# A nanobody against an Erysipelotrichales HAD family hydrolase

Target hydrolase: MKILISDLDGTIYRNKNVLAPDLKKLNEFIVENMLVIATGRNEFSFSFFTNQFDLSYSYVILCNGALIKDKNHQTIIQHSFNKIDDILQIFKIIDQFQKYQISVSLSFEDGILNFPKYQSKFYEQIKTNLNYGVIGIAIEIVNCSIAVVDKLYQQLPKDLSFCVERNNQYIDIIPKGISKKSAIIELMNKYNFNKNDIYMIGDYYNDLSMFEINDNSFIINNDIEELNNSAKYVVDSICDCIDIINNENNIKK

Starting nanobody: DVQLVESGGGLVQPGGSLRLSCAYSGSISDIDVMDWYRQAPGKERELVAGIQFPEGGEADSTNYADSVKGRFTISRDSAKNTVYLQMNSLKPEDTAVYYCNAKVFGYLSPKEYWGQGTQVTVSS

Structure prediction before any mutation:
């Protein structure tokens, strides 16, 4: 039995599309194997997506590793922030970007709280809600260049009780020590998965941590040489990834 | 906000045809899926047809409920911000209020929008 760990955005869902050949290959793969989705999305956003597409999966890693749920929406593992004062420093930096429209989302185990037009007057409401077991924070600067997002990302502190990840125009704030890698390791330990049966595919910087698990790593071909060099295989699609996995199995026979 | 306005409903005899239109406000790049739903009196709203808007010049992806396959066609004209439902070989069972729906697969929070509906009546 093989276990494919796949990113969602930029990997399965690309250019506002899930390719029919990819979906067919995934549905064929799952008959004898497992699919684990690893995404920065919260459950609300992920469920809305999966309700549109008939994608079967065994587990989903949400909020970049802070939440793991099974296909029945039961929480397997969750991690929340533990130093609220560190989080509040982020909002002081965001205030310097107030000439832009800033969207902020707070994720919980079973819900979200959104501020689509964040303003400093919402600071006390955010501070209050951080005490309810927040597992992830996502920030978007709406209708701006990537260079503006880069500037905000570079100003955020990197040595506090959280991690900061980029996902294109989004900035994700994650509890310290939590990553797609740490979530995969938690699944391996909980269910005794063999490390050598795990295959991983992604497309961006928040996927790099999971490639540290073994050499069964795949990256979607892109213009960024650093990303293409981060994995053993560069592929154009999920189809290509699964074909390579199946061919390696045939060679071993 | 996305606003949806349906038109083209009316009374038609069995075997006839109608073309529904859904005009939408907002950029096409903000909308991921447009669907047509219908609701007959005393029944739950059901999906009729959907169309997905891929980027990068790929063809639109369409899907249909089994009850309308081969008779209904969903299409779009992005220059006019409009999605169409061509309904051929209409049956009395097709009598319903038809609703346009738009979905945005937001990373932070998804959004769903509904039109007010247009009545289609198939009766001899």
């Amino acid at each position: 039995m093989k276990i494919l760990i796949s990113d969602l955005d930029g990997t399965i869902y690309r250019n506002k599309n899930v390719l029919a050949p990819d979906l067919k290959k995934l549905n064929e793969f799952i008959v004898e194997n497992m699919l684990v989705i690893a995404t920065g999305r919260n459950e609300f956003s992920f469920s809305f997506f999966t309700n549109q597409f008939d994608l079967s999966y065994s587990y989903v890693i949400l909020c970049n590793g802070a939440l793991i749920k099974d296909k029945n929406h039961q929480t397997i593992i969750q991690h929340s922030f533990n130093k609220i004062d560190d989080i509040l420093q982020i909002f002081k930096i965001i205030d310097q970007f107030q000439k832009y429209q800033i969207s902020v989302s707070l994720s919980f185990e079973d819900g979200i709280l959104n501020f689509p037009k964040y303003q400093s007057k919402f600071y006390e409401q955010i501070k209050t809600n951080l005490n309810y077991g927040v597992i992830g924070i996502a920030i978007e600067i709406v209708n701006c260049s990537i260079a503006v997002v880069d500037k905000l990302y570079q100003q955020l502190p990197k040595d506090l009780s959280f991690c900061v990840e980029r996902n294109n125009q989004y900035i994700d704030i994650i509890p310290k020590g939590i990553s797609k890698k740490s979530a995969i390791i938690e699944l391996m330990n909980k269910y005794n998965f063999n490390k050598n049966d795990i295959y991983m595919i992604g497309d961006y910087y928040n996927d790099l941590s999971m490639f540290e698990i073994n050499d069964n790593s795949f990256i979607i071909n892109n213009d960024i040489e650093e990303l293409n060099n981060s994995a053993k295989y560069v592929v154009d699609s999920i189809c290509d990834c699964i074909d390579i996995i199946n061919n390696e199995n045939n060679i071993k026979k | 906000d996305v606003q949806l306005v349906e038109s083209g409903g009316g009374l038609v005899q069995p075997g006839g045809s109608l073309r529904l239109s859904c005009a939408y406000s907002g950029s096409i790049s903000d909308i991921d899926v447009m669907d047509w739903y219908r609701q007959a009196p005393g029944k739950e709203r059901e999906l009729v047809a959907g169309i997905q808007f891929p980027e990068g010049g790929e063809a639109d992806s369409t899907n249909y409920a089994d009850s309308v396959k081969g008779r209904f066609t969903i299409s779009r004209d992005s220059a006019k911000n409009t999605v169409y439902l061509q309904m051929n070989s209409l049956k009395p069972e097709d009598t319903a209020v038809y609703y346009c729906n738009a979905k945005v697969f937001g990373y932070l929070s998804p959004k769903e929008y509904w039109g007010q509906g247009t009545q289609v009546t198939v009766s001899s």

The site combined a helical, largely aromatic patch (F44, S45, F48, F49, Q52), a strand surface (N114, A138, Y170, D172) and loops bearing Y13, N15 to N17, G40 to N42, and F53. The nanobody's CDR3 lay across the patch and strands, while CDR1 and CDR2 met the loop around target K16. Both chains are numbered sequentially, without an antibody numbering scheme. Every structure and every gain or loss described here was computed, not measured.

## The aromatic patch and its surroundings

The first step, F105L in CDR3, increased predicted affinity and became the running best. The phenylalanine had rested against target Y13, F48, F49, Q52 and F53. Leucine retained Y13, F49 and F53 and added a backbone hydrogen bond to target R41. Binder K103 gained a hydrogen bond to target Q52, while binder L108 lost its backbone bond to target N42. A smaller hydrophobic side chain may have let the loop settle differently.

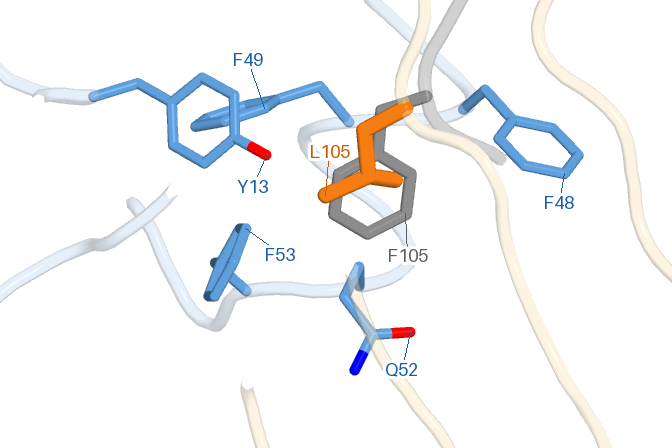
Binder F105L with target Y13, F48, F49, Q52 and F53, showing the old side chain in gray, the new in orange and target residues in blue. Here and below, any dashes link polar atoms that lie close in one sampled model; the text goes by what most predictions agree on, which may be fewer bonds.

Q52R/S109G ranked far worse, with no reliable binding arrangement. Binder Q52, in CDR2, had touched target F53 and hydrogen-bonded to the backbone of V18; binder S109 had only grazed target S103 and N114. Arginine might have been unwelcome near target K16, but this step could not separate the two mutations.

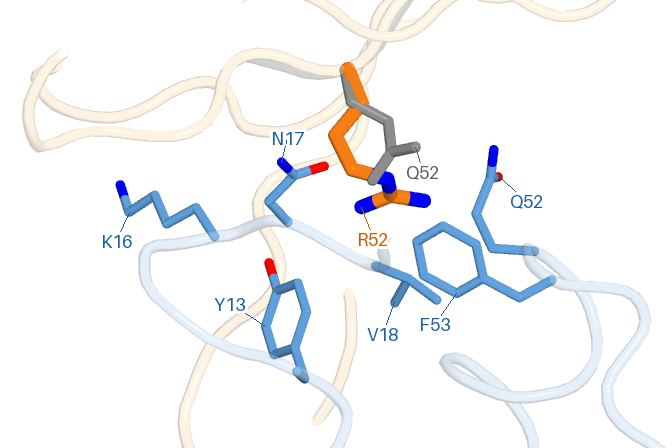
Binder Q52R overlaid on the earlier pose, near target K16, N17, V18 and F53.

K111W was predicted to be severely damaging, leaving the nanobody's placement uncertain. The CDR3 lysine had scarcely reached target F48, so lost contacts did not explain the result.

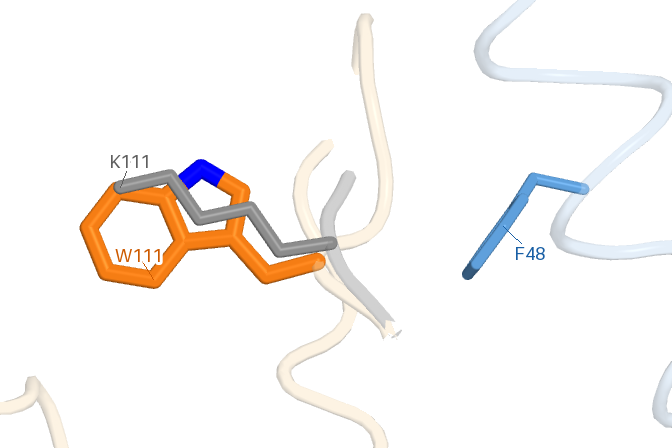
Binder K111W overlaid on the earlier pose, beside target F48.

Predicted affinity fell sharply with L105S, and no dependable complex emerged. A small, polar serine presumably could not replace leucine's hydrophobic packing against target Y13, F49 and F53.

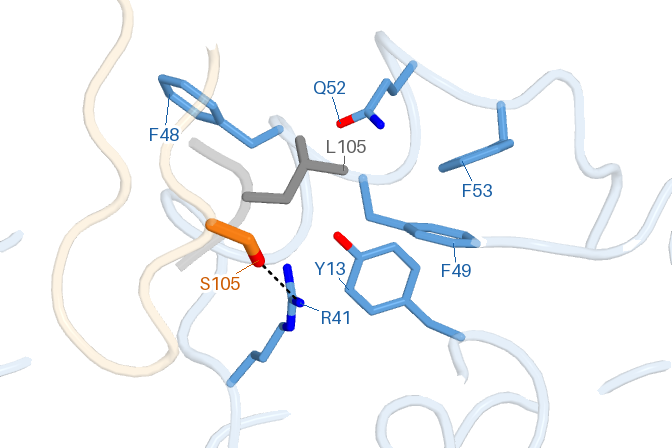
Binder L105S among target Y13, R41, F48, F49, Q52 and F53.

L105M/L108V ranked better, and both mutations were carried forward. Methionine kept leucine's contacts and also reached target F48 and Q52, plausibly because its flexible chain fitted between the rings. Valine preserved packing on target A138 and Y170, and the backbone bond to N42 returned. Binder P54 and E58 lost their contacts with target N17. Neither mutation could be credited alone.

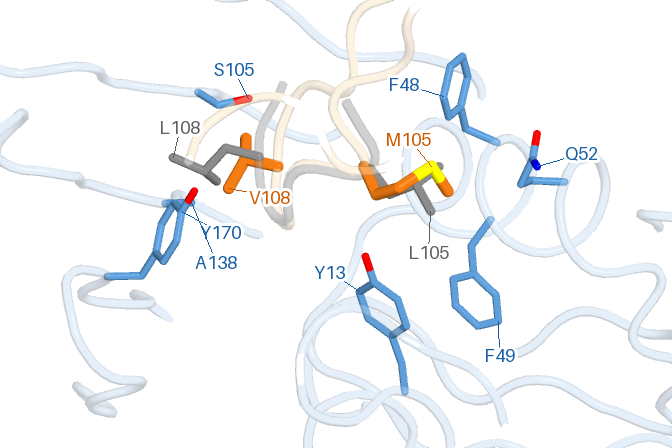
Binder L105M/L108V with target Y13, F48, F49, Q52, A138 and Y170.

## Backbone contacts and the strand surface

S29G/P54S brought a large decrease in predicted affinity and no credible docking. In CDR1, S29 had made a backbone hydrogen bond to target K16; in CDR2, P54 had only brushed target N15, K16 and N17. Both replacements allow more backbone freedom, so either may have loosened its loop.

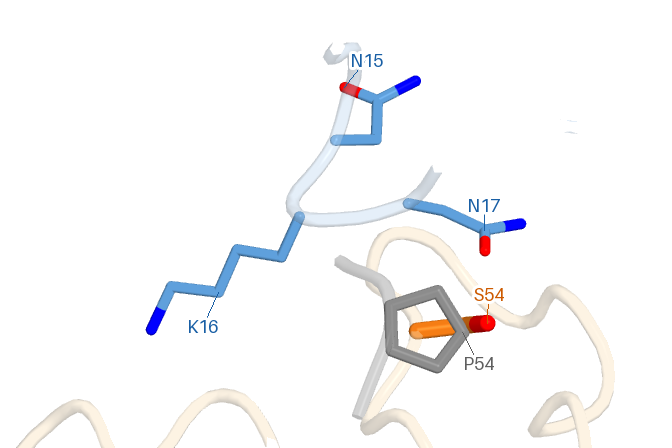
Binder P54S overlaid on the earlier pose, near target N15, K16 and N17.

G106R also ranked far below the running best, without a trustworthy pose. The CDR3 glycine had hydrogen-bonded through its backbone to target R41 and S45. So close an approach probably left little room for arginine, whose positive charge would also have been near R41.

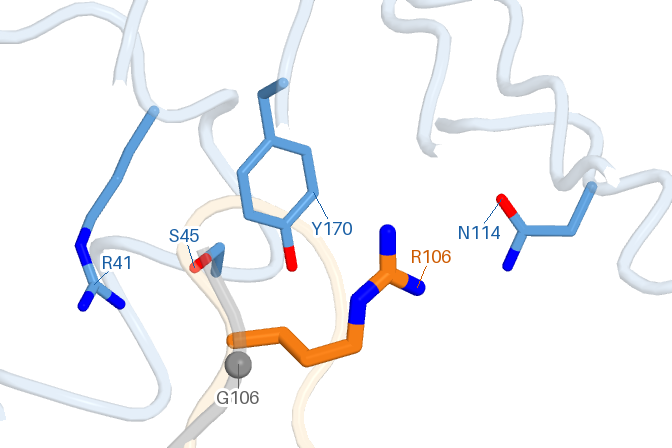
Binder G106R overlaid on the earlier pose, with target R41, S45, N114 and Y170.

On its own, S109G was predicted to be highly damaging, and the binding mode became uncertain. In the running best, this serine had hydrogen-bonded to target N114, and glycine likely sacrificed both that bond and some loop rigidity. The same mutation might therefore have accounted for the Q52R/S109G result, leaving arginine's effect unknown.

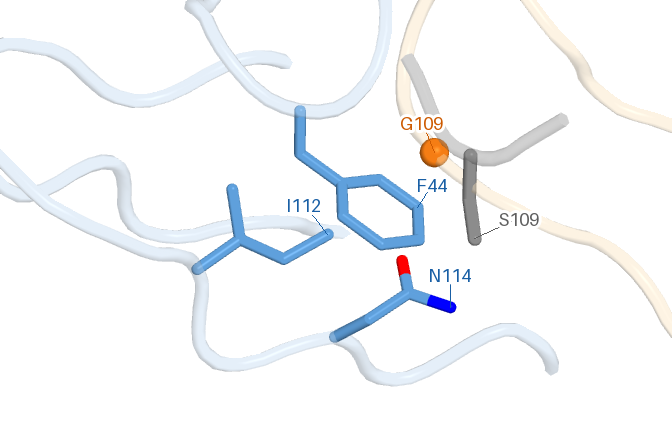
Binder S109G beside target F44, I112 and N114.

## The K16 loop and the rim around F48

Q52I was predicted to be advantageous and joined the running best. The binder's glutamine had by then packed only on target F53, whereas isoleucine also lay against K16 and N17. Binder S29 lost its hydrogen bond to K16, and binder E55 lost its backbone-to-backbone bond and packing with N15. The broader fit of a branched, nonpolar side chain apparently outweighed these losses.

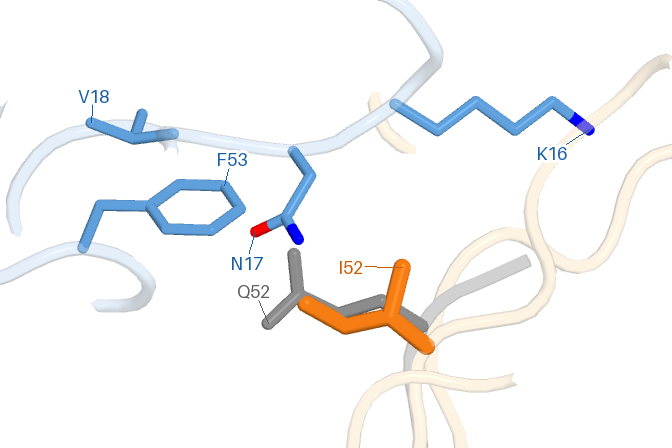
Binder Q52I with target K16, N17, V18 and F53.

Repeated on this background, K111W again ranked far worse and could not be placed with confidence. The lysine had still made only marginal contact with target F48. Tryptophan's bulk or the loss of charge may have disturbed CDR3, though the contacts could not establish this.

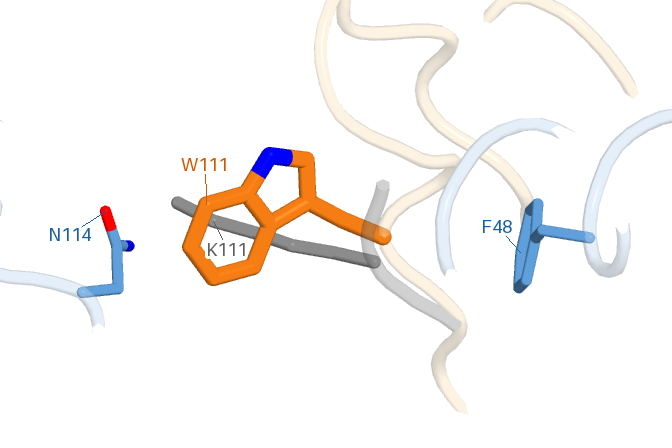
Binder K111W overlaid on the earlier pose, near target F48 and N114.

With E55P/V104P, predicted affinity dropped steeply and no convincing complex formed. Binder E55 had packed and formed a salt bridge with target K16, and its backbone had bonded to N15; binder V104 had merely skimmed F48. Proline removed the charge at 55 and restricted the backbone at both positions, and either mutation could have been responsible.

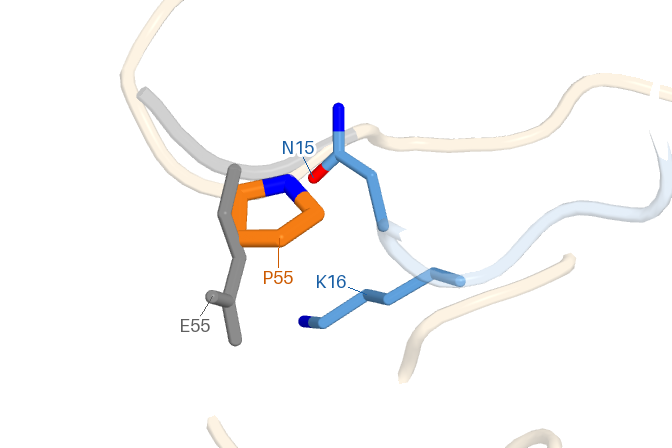
Binder E55P overlaid on the earlier pose, beside target N15 and K16.

D32Y ranked much worse, again with no reliable placement. This CDR1 aspartate had hydrogen-bonded to target Y13 in the starting design, but now lay against K16 in a salt bridge. A bulky, neutral tyrosine could not preserve that charge pairing, a likely reason for the decline.

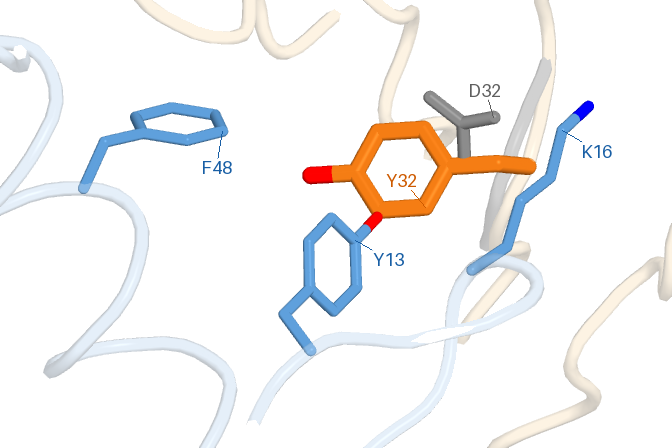
Binder D32Y overlaid on the earlier pose, with target Y13, K16 and F48.

Predicted affinity increased with V104Y, which was kept. Valine had lightly touched target F48, and tyrosine lightly touched both F48 and Y170. These faint contacts offered little explanation for the gain.

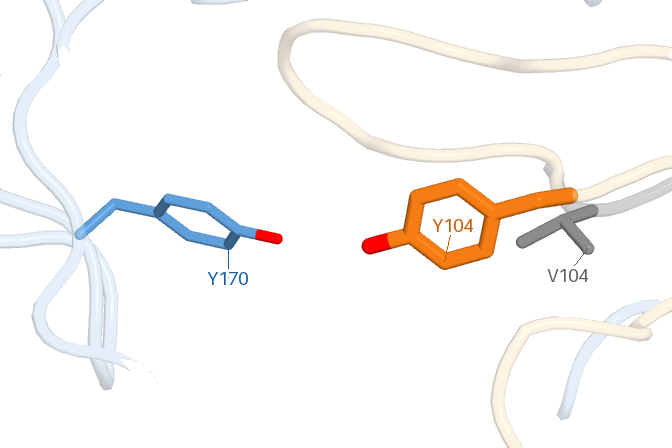
Binder V104Y near target Y170.

V33A/K103R ranked worse and was not retained. Binder V33 had packed on target Q52, which the shorter alanine hardly reached. Arginine preserved lysine's packing on target F48 and its hydrogen bond to Q52. Binder M105 and V108 gained packing on target Y13 and S105, respectively, but binder I52 lost contact with K16, and E55 and E58 lost hydrogen bonds to N15. A weaker CDR2 fit may have mattered, although neither mutation was isolated.

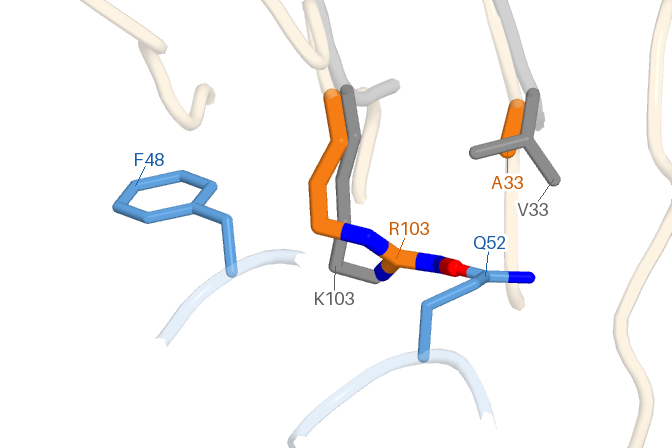
Binder V33A/K103R with target F48 and Q52.

## The whole interface

The best design carried Q52I/V104Y/F105M/L108V. It ranked far better than the starting nanobody, and its interface was predicted with confidence.

Final nanobody: DVQLVESGGGLVQPGGSLRLSCAYSGSISDIDVMDWYRQAPGKERELVAGIIFPEGGEADSTNYADSVKGRFTISRDSAKNTVYLQMNSLKPEDTAVYYCNAKYMGYVSPKEYWGQGTQVTVSS

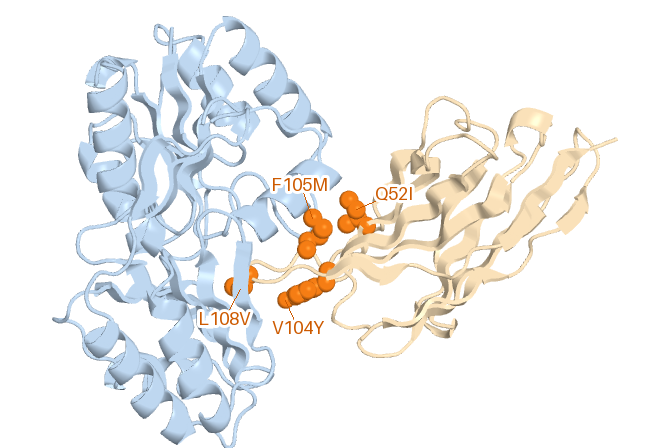
The final complex, with the target in pale blue, the binder in pale orange and side chains that differ from the start as orange spheres.

The predictions favored a CDR3 with a hydrophobic side chain at 105, such as methionine, against the target's aromatic patch, and glycine at 106 beside target R41 and S45. They also favored aliphatic packing at 108 on target A138 and Y170, serine at 109 for target N114, and tyrosine at 104. Binder Y107 (against target G40, R41, Y170 and D172) and P110 (against F44, S45 and F48) carried much of the remaining contact but were never varied.

Around target K16, the favored arrangement was isoleucine at binder 52 with acidic residues at 32 and 55, the evidence being more direct for 32. The predictions argued against serine at 105, arginine at 106, glycine at 109, tryptophan at 111 and tyrosine at 32 and, as pairs only, against S29G/P54S, E55P/V104P and, less strongly, V33A/K103R.